Interviewer: What stands out on coactosin-like protein, the target here, is an arginine: a long, positively charged side chain on the helix the binder covers, with a glutamate not far away. The binder is a 64-residue helical miniprotein. Here are the two chains.
Target, coactosin-like protein: MATKIDKEACRAAYNLVRDDGSAVIWVTFKYDGSTIVPGEQGAEYQHFIQQCTDDVRLFAFVRFTTGDAMSKRSKFALITWIGENVSGLQRAKTGTDKTLVKEVVQNFAKEFVISDRKELEEDFIKSELKKAGGANYDAQTE
Starting binder: QNFENLSKSEYYEALLQLLLAMTEEAKKTGNIRRVYEIIRYFFPDDPKEAEAWGAYILELYEEQ

This is the structural model for those sequences.
């Protein structure tokens, strides 16, 4: 069965994370059968990491605050988590299904494909986002 | 090994892209047998994985 995505629900979750007034800084998108739907959401980054176990595959849209005290900036990442115990076929399908997620999750500084929980560490992600944003919106950090 | 530089996900994505391309060609010829032969080549000791890939490829082959 070809993968589908609930675009309306997933876009609402995406917009919630993009809303600077919202306390929600992350949302996951999970498989419900052959359909990608919103999963969990939260205000604590560590609670997102707790979702990323060895037997799980998911997508996440996450807001990070970077910069110094005078020019804090929100940068967004699309994270694809693929646990080490996920089958080869599921890995392949997850990689191709990112295209559907990107129809909804349109603005982010960088995407990550991660299978190692150490690569989910907040400081590592922030460092990578700082590098990735230089082309468009990091002119101030030079 | 040379392939140790690819993540698991990159490896299986590349395999799927190869099999998808071969499946589109098989739709033109009406012969999917070679695609199954490649699947068995990549999973010689994992019949459950090979069966899962084969079932998925057959599903795509029969679309439209």
């Amino acid at each position: 069965m070809a993968t589908k995505i609930d675009k309306e629900a997933c876009r609402a979750a995406y917009n919630l994370v993009r809303d600077d007034g919202s306390a929600v800084i992350w949302v996951t998108f999970k498989y419900d059968g052959s359909t990608i739907v919103p999963g969990e959401q939260g205000a604590e980054y560590q609670h997102f990491i707790q979702q990323c176990t060895d037997d799980v595959r998911l997508f996440a849209f996450v807001r990070f605050t970077t910069g110094d005290a005078m020019s804090k900036r929100s940068k967004f990442a699309l994270i694809t988590w693929i646990g080490e115990n996920v089958s080869g076929l599921q890995r392949a399908k997850t990689g191709t299904d990112k295209t559907l997620v990107k129809e909804v999750v349109q603005n982010f500084a960088k995407e990550f494909v991660i299978s190692d929980r150490k690569e989910l560490e907040e400081d590592f992600i922030k460092s990578e986002l700082k590098k990735a944003g230089g082309a468009n919106y990091d002119a101030q950090t030079e | 090994q040379n392939f140790e530089n690819l993540s698991k996900s990159e490896y299986y994505e590349a395999l799927l892209q190869l099999l998808l391309a071969m499946t589109e060609e098989a739709k033109k010829t009406g012969n999917i047998r070679r695609v199954y032969e490649i699947i068995r080549y990549f999973f010689p000791d994992d019949p459950k994985e090979a069966e899962a890939w084969g079932a998925y490829i057959l599903e795509l082959y029969e679309e439209q």

Designer: That arginine is Arg91 of the target. The binder's first helix runs past it, with Lys8, Ser9 and Tyr12 all in contact. The third helix lies over target residues Gly88, Leu89 and Ala92 and reaches the target's first residue, Met1. Nobody has measured binding here: the structures and the effects of every mutation are a prediction model's output.

Interviewer: Take the third helix first. Step 1 is tryptophan 53 to phenylalanine. What does the tryptophan do?

Designer: It lies against Gly88, Leu89 and Ala92 of the target, a small, mostly nonpolar patch. The mutation is predicted to leave binding about unchanged, so the starting design remains the running best. Phenylalanine touches the same three residues. Probably a smaller aromatic ring covers this patch about as well as a larger one.

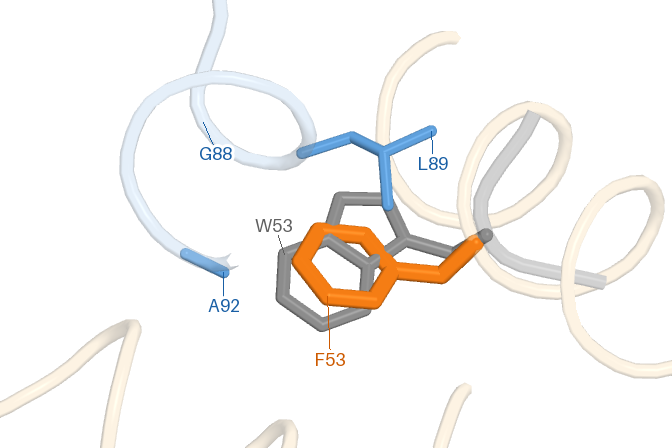
Tryptophan 53 to phenylalanine, with the old side chain in gray, the new one in orange and target residues Gly88, Leu89 and Ala92 in blue. Here and below, any dashes link polar atoms that lie close in one sampled model; some don't hold up in repeat predictions, and the text doesn't count them.

Interviewer: Step 2 moves to the first helix with two mutations, glutamate 13 to methionine and glutamine 17 to proline.

Designer: Glu13 rests on the target's Gly95, and Gln17 only grazes Thr96. Together the changes rank worse, and the running best stays. Met13 still meets Gly95 and Pro17 still grazes Thr96, but Lys8 loses its contact with Arg91. Proline tends to disrupt helices, which may contribute, though the pair can't be separated.

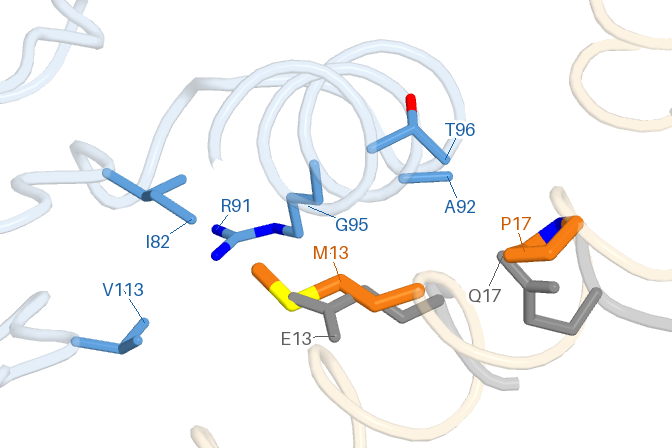
Glutamate 13 to methionine and glutamine 17 to proline, near target residues Ile82, Arg91, Ala92, Gly95, Thr96 and Val113.

Interviewer: Step 3 is serine 9 to asparagine, beside that arginine.

Designer: Ser9 has one hydrogen bond, to the target's Arg91. The mutation is favored by the calculation, and asparagine 9 is carried forward in the new running best. Asn9 keeps the bond to Arg91, adds one to Ser115 and touches Val113. The likely reason is reach: asparagine is longer than serine and still polar.

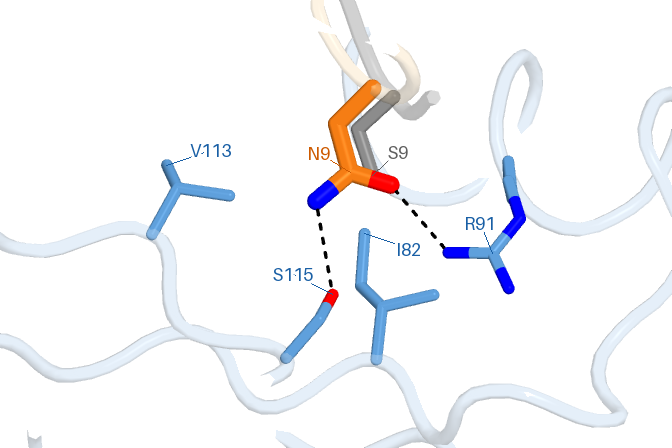
Serine 9 to asparagine, with target residues Ile82, Arg91, Val113 and Ser115.

Interviewer: Step 4 returns to position 53, this time tryptophan to valine.

Designer: The tryptophan still covers Gly88, Leu89 and Ala92. Valine is predicted to weaken binding, so it is dropped. It touches only Leu89. Contacts appear elsewhere, including a salt bridge from the binder's Glu13 to the target's Lys98, but they don't make up for it in the ranking. Valine is probably too small to cover the patch.

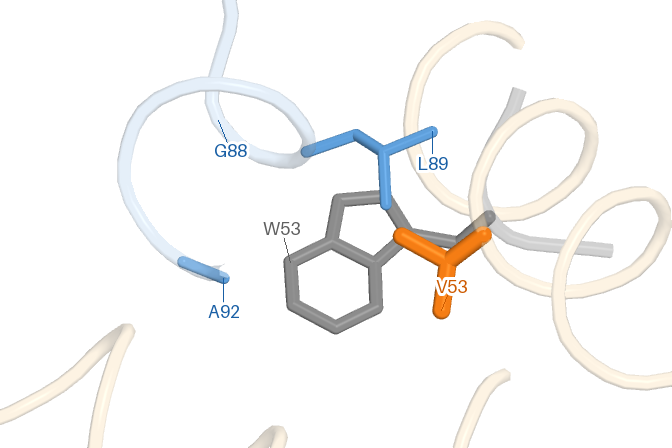
Tryptophan 53 to valine, with target residues Gly88, Leu89 and Ala92.

Interviewer: In step 5, lysine 8 becomes tyrosine and glutamate 13 becomes aspartate.

Designer: Lys8 lies along Arg91 despite their matching positive charges, while Glu13 rests on Gly95. The pair ranks far worse, and the running best is unchanged. Tyr8 still touches Arg91, but Asp13 makes only marginal contact with the target, and the binder's Leu16 loses Lys93. Aspartate is shorter than glutamate, which may explain the weaker contact there. How much each mutation costs is unknown.

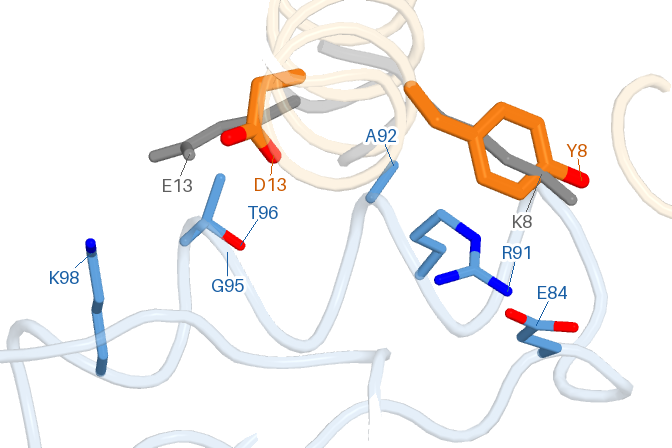
Lysine 8 to tyrosine and glutamate 13 to aspartate, around target residues Glu84, Arg91, Ala92, Gly95, Thr96 and Lys98.

Interviewer: Step 6 tries tryptophan 53 to phenylalanine again, now with asparagine 9 in place.

Designer: The tryptophan's contacts are the familiar three: Gly88, Leu89 and Ala92. This time the mutation is predicted to improve binding by a large margin, and phenylalanine 53 joins the running best. The ring keeps all three contacts. Elsewhere, Glu13 gains Thr96 and a salt bridge with Lys98, and the binder's Leu60 reaches Met1. Those gains may help, but the contacts don't settle why the same mutation made no real difference before.

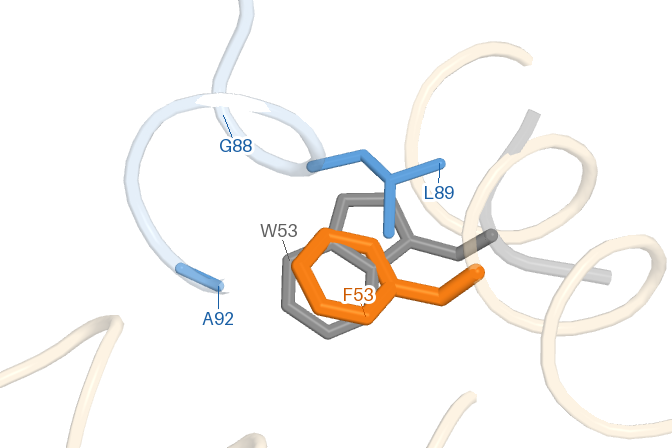
Tryptophan 53 to phenylalanine in the asparagine 9 background, with target residues Gly88, Leu89 and Ala92.

Interviewer: Step 7 is lysine 8 to arginine, one positive charge for another.

Designer: Lys8 lies along the target's Arg91, like charge beside like. The swap makes no clear difference in the ranking, so lysine stays. Arg8 keeps that contact and forms a salt bridge with the target's Glu84. Since the charge is the same either way, a similar result is plausible.

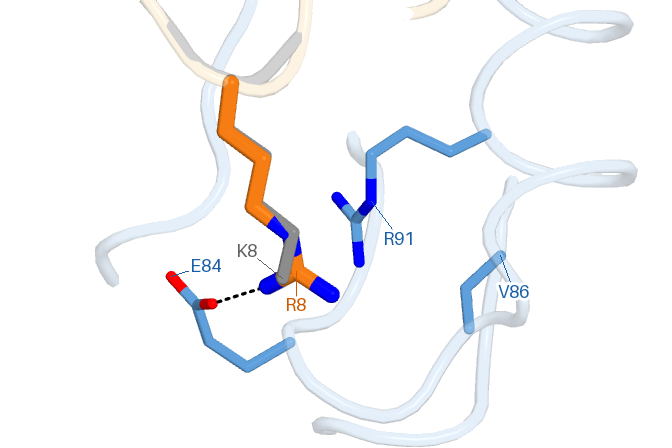
Lysine 8 to arginine, with target residues Glu84, Val86 and Arg91.

Interviewer: Step 8 pairs glutamate 13 to asparagine with glutamate 63 to tryptophan.

Designer: Glu13 touches Gly95 and Thr96 and pairs with Lys98. Glu63, in the loop at the binder's end, touches Met1 and hydrogen-bonds to the backbone of Ala2. The calculation strongly disfavors the pair, and neither is kept. Asn13 gains hydrogen bonds to Thr96 and the backbone of Ala92 but loses the salt bridge, as an uncharged side chain must. Trp63 holds no steady contact. Either loss could matter.

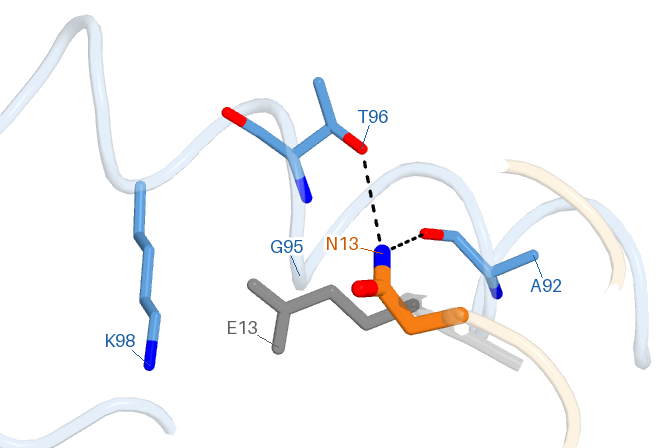
Glutamate 13 to asparagine, with target residues Ala92, Gly95, Thr96 and Lys98.

Interviewer: Step 9 is tyrosine 12 to tryptophan, in the middle of the first helix.

Designer: Tyr12 covers Gly88, Arg91 and Ala92 of the target. Tryptophan ranks worse, and tyrosine remains. The new ring touches the same three residues, while Glu13 loses Thr96 and Leu60 loses Met1. Perhaps the extra bulk fits less comfortably, though the contacts only hint at it.

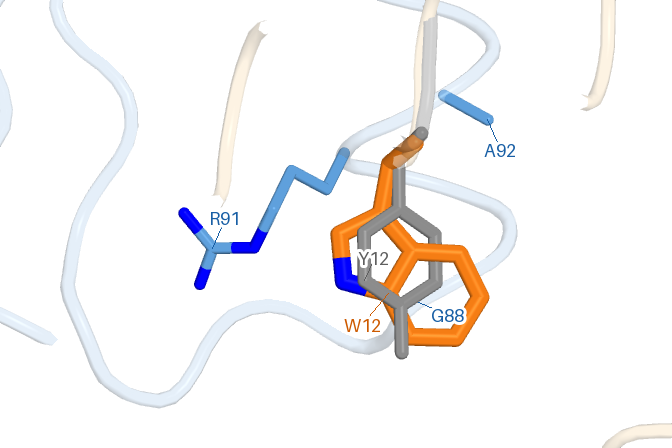
Tyrosine 12 to tryptophan, with target residues Gly88, Arg91 and Ala92.

Interviewer: Step 10 joins asparagine 9 to aspartate with leucine 20 to serine.

Designer: Asn9 hydrogen-bonds to Arg91 and Ser115 and also touches Ile82 and Val113. Leu20, further along the same helix, rests on Thr96. Together the mutations are predicted to impair binding severely, and the running best holds. Asp9 swaps one hydrogen bond for a salt bridge with Arg91 and keeps Ser115, whereas Ser20 has no steady contact. Serine is smaller and more polar than leucine, so that loss is a reasonable suspect, but this step can't prove it.

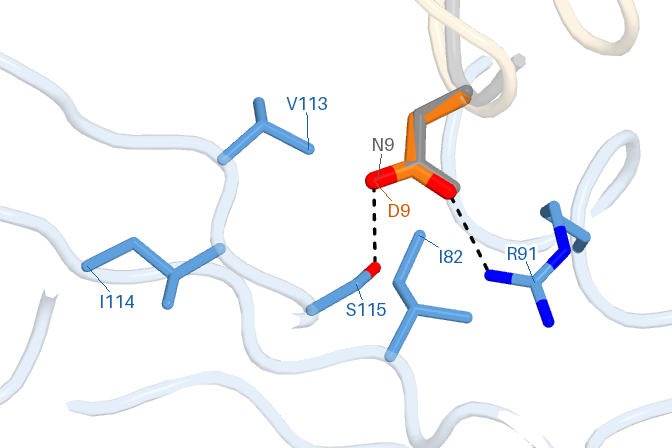
Asparagine 9 to aspartate, with target residues Ile82, Arg91, Val113, Ile114 and Ser115.

Interviewer: Step 11 changes both helices: leucine 16 to isoleucine and glutamate 49 to phenylalanine.

Designer: Leu16 touches Ala92, Lys93 and Thr96. Glu49 touches Gly88 and hydrogen-bonds to the backbone of Leu89. The pair ranks far worse and is discarded. The whole binder shifts on the target: Ile16 meets Ala92 and Gly95, Phe49 covers Gly88, Leu89 and Ala92, and Tyr56 finds new partners near the target's first residues. Phenylalanine's side chain can't replace glutamate's hydrogen bond, a plausible part of the cost.

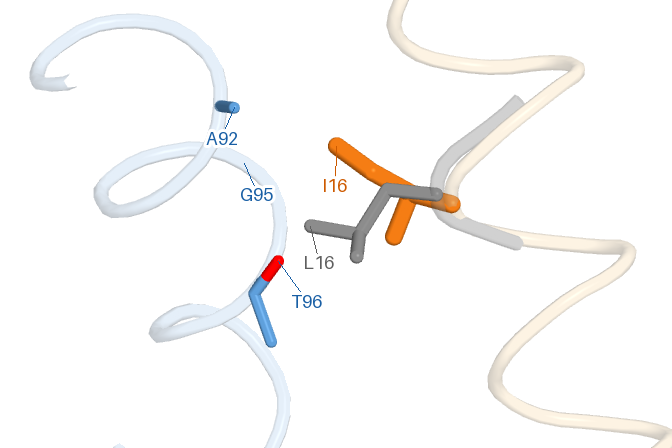
Leucine 16 to isoleucine, the old binder laid onto the new pose, with target residues Ala92, Gly95 and Thr96.

Interviewer: Step 12 puts in two greasy side chains, glutamate 13 to leucine and glutamate 59 to isoleucine.

Designer: Glu13 touches Gly95 and Thr96 and pairs with Lys98; Glu59 touches Met1 and hydrogen-bonds to its backbone. Both mutations together are disfavored by the calculation, so both glutamates stay. Leu13 keeps Gly95 and Thr96 but not the salt bridge, and Ile59 makes only slight contact with Met1. Losing two charged, polar side chains probably hurts, in unknown shares.

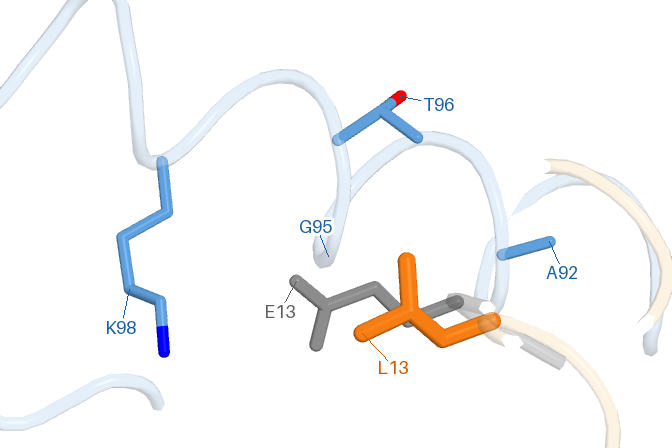
Glutamate 13 to leucine, with target residues Ala92, Gly95, Thr96 and Lys98.

Interviewer: Step 13 is asparagine 5 to glycine plus leucine 16 to methionine.

Designer: Asn5 sits in a loop without steady target contact, and Leu16 covers Ala92, Lys93 and Thr96. The pair ranks better, and both mutations enter the running best. Gly5 still touches nothing steadily, while Met16 keeps Ala92 and Thr96 but gives up Lys93. Contacts don't explain the gain, and it can't be assigned to either mutation.

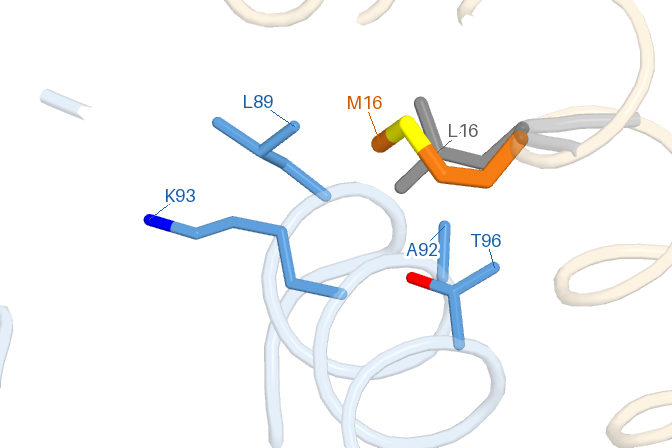
Leucine 16 to methionine, with target residues Leu89, Ala92, Lys93 and Thr96.

Interviewer: Step 14 is phenylalanine 53 to lysine, a charge on the patch under the third helix.

Designer: The phenylalanine covers Gly88, Leu89 and Ala92. Lysine ranks far worse, and phenylalanine stays. The model no longer places the binder with any confidence, so there are no new contacts to trust. A charged side chain is probably a poor substitute for an aromatic ring against this mostly nonpolar patch.

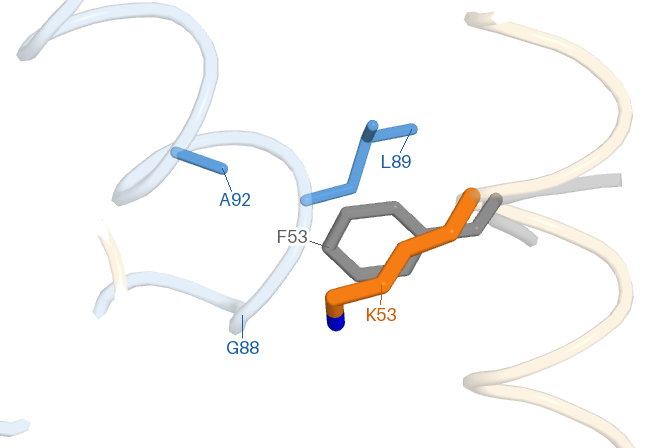
Phenylalanine 53 to lysine, with target residues Gly88, Leu89 and Ala92.

Interviewer: Step 15 tests asparagine 9 to aspartate by itself.

Designer: Asn9 hydrogen-bonds to Arg91 and Ser115 and touches Val113. Alone, aspartate is predicted to bind about as well, so asparagine is retained. Asp9 forms a salt bridge with Arg91 and keeps Ser115 and Val113. Its negative charge suits the arginine, yet brings no clear advantage.

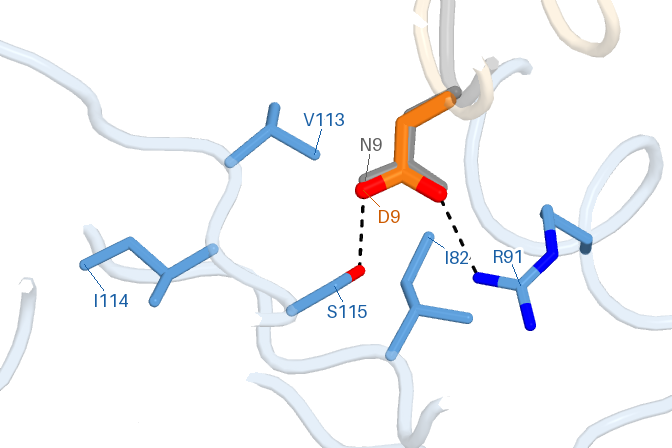
Asparagine 9 to aspartate, with target residues Ile82, Arg91, Val113, Ile114 and Ser115.

Interviewer: Step 16 combines glutamate 13 to asparagine with leucine 60 to isoleucine.

Designer: Glu13 touches Gly95 and pairs with Lys98, while Leu60, late in the third helix, covers Met1 and Ala2. The two mutations are predicted to weaken binding, and the running best stands. Asn13 keeps Gly95 but has no charge to pair with Lys98, and Ile60 loses steady contact altogether. The blame can't be divided.

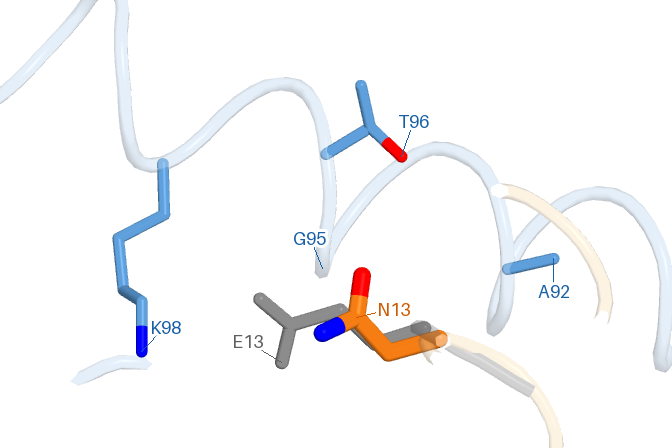
Glutamate 13 to asparagine, with target residues Ala92, Gly95, Thr96 and Lys98.

Interviewer: Step 17 is tyrosine 56 to methionine.

Designer: Tyr56 lies across Leu89 and Lys93. Methionine ranks worse, and tyrosine is kept. Met56 holds Leu89 but loses Lys93, although the binder's Met16 now touches that lysine. The lost aromatic ring is the likeliest reason.

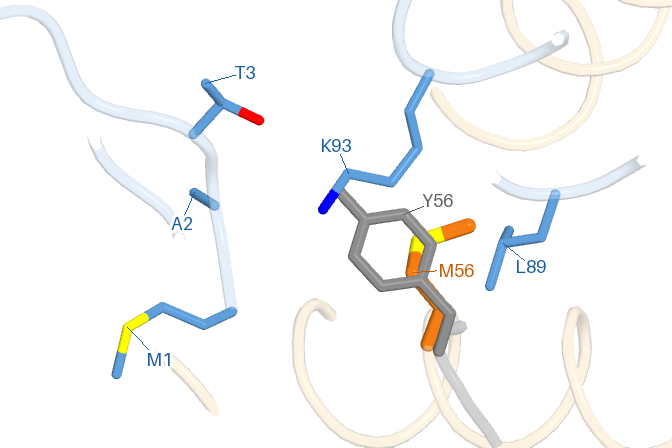
Tyrosine 56 to methionine, with target residues Met1, Ala2, Thr3, Leu89 and Lys93.

Interviewer: And step 18, phenylalanine 53 to valine?

Designer: The phenylalanine still covers Gly88, Leu89 and Ala92. Valine is disfavored by the calculation and isn't carried forward. It reaches only Leu89, as it did when it replaced tryptophan, and its small size is again the likely reason.

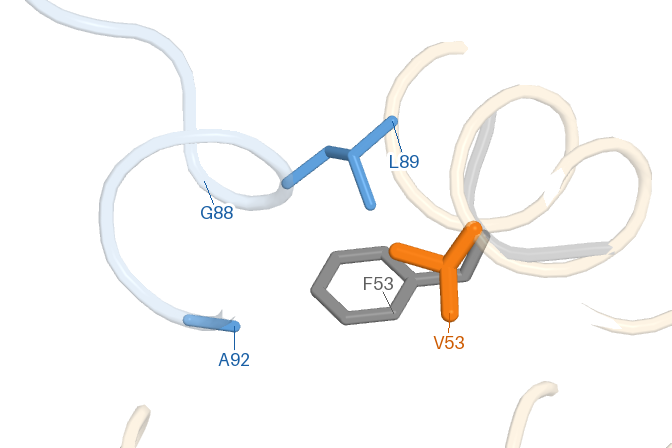
Phenylalanine 53 to valine, with target residues Gly88, Leu89 and Ala92.

Interviewer: So which design is the overall best?

Designer: The one from step 13, with glycine 5, asparagine 9, methionine 16 and phenylalanine 53. It ranks far better than the start.
Best design: QNFEGLSKNEYYEALMQLLLAMTEEAKKTGNIRRVYEIIRYFFPDDPKEAEAFGAYILELYEEQ

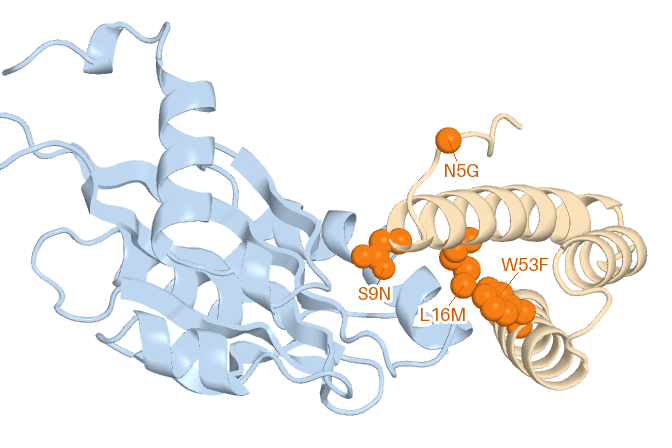
The whole complex, target in pale blue and binder in pale orange, with the side chains that differ from the start as orange spheres.

Interviewer: What does this target want from a binder?

Designer: The predictions favor an aromatic side chain at position 53, over Gly88, Leu89 and Ala92. Phenylalanine does best, valine falls short twice, and lysine fares far worse. They also favor tyrosine over tryptophan at 12 and over methionine at 56.

Near Arg91, position 9 wants a polar side chain long enough to reach Ser115 too; asparagine and aspartate rank alike. At position 8, lysine and arginine are interchangeable.

Interviewer: And the less certain positions?

Designer: Glutamate 13 is worth keeping, since it can pair with Lys98 and every design that replaces it ranks worse. Each of those carries a second mutation, though, so the evidence is suggestive. Leucine 20 looks important: aspartate 9 is harmless alone, but ranks far worse alongside serine 20, in a slightly different background. At 16, methionine arrives with a gain and isoleucine with a large loss, both in company.

Glutamates 49, 59 and 63 hydrogen-bond to the target's backbone, and leucine 60 covers Met1 and Ala2. Replacing any of them coincides with a worse rank, never in isolation. So the predictions favor leaving those alone, and avoiding small or charged side chains at 53.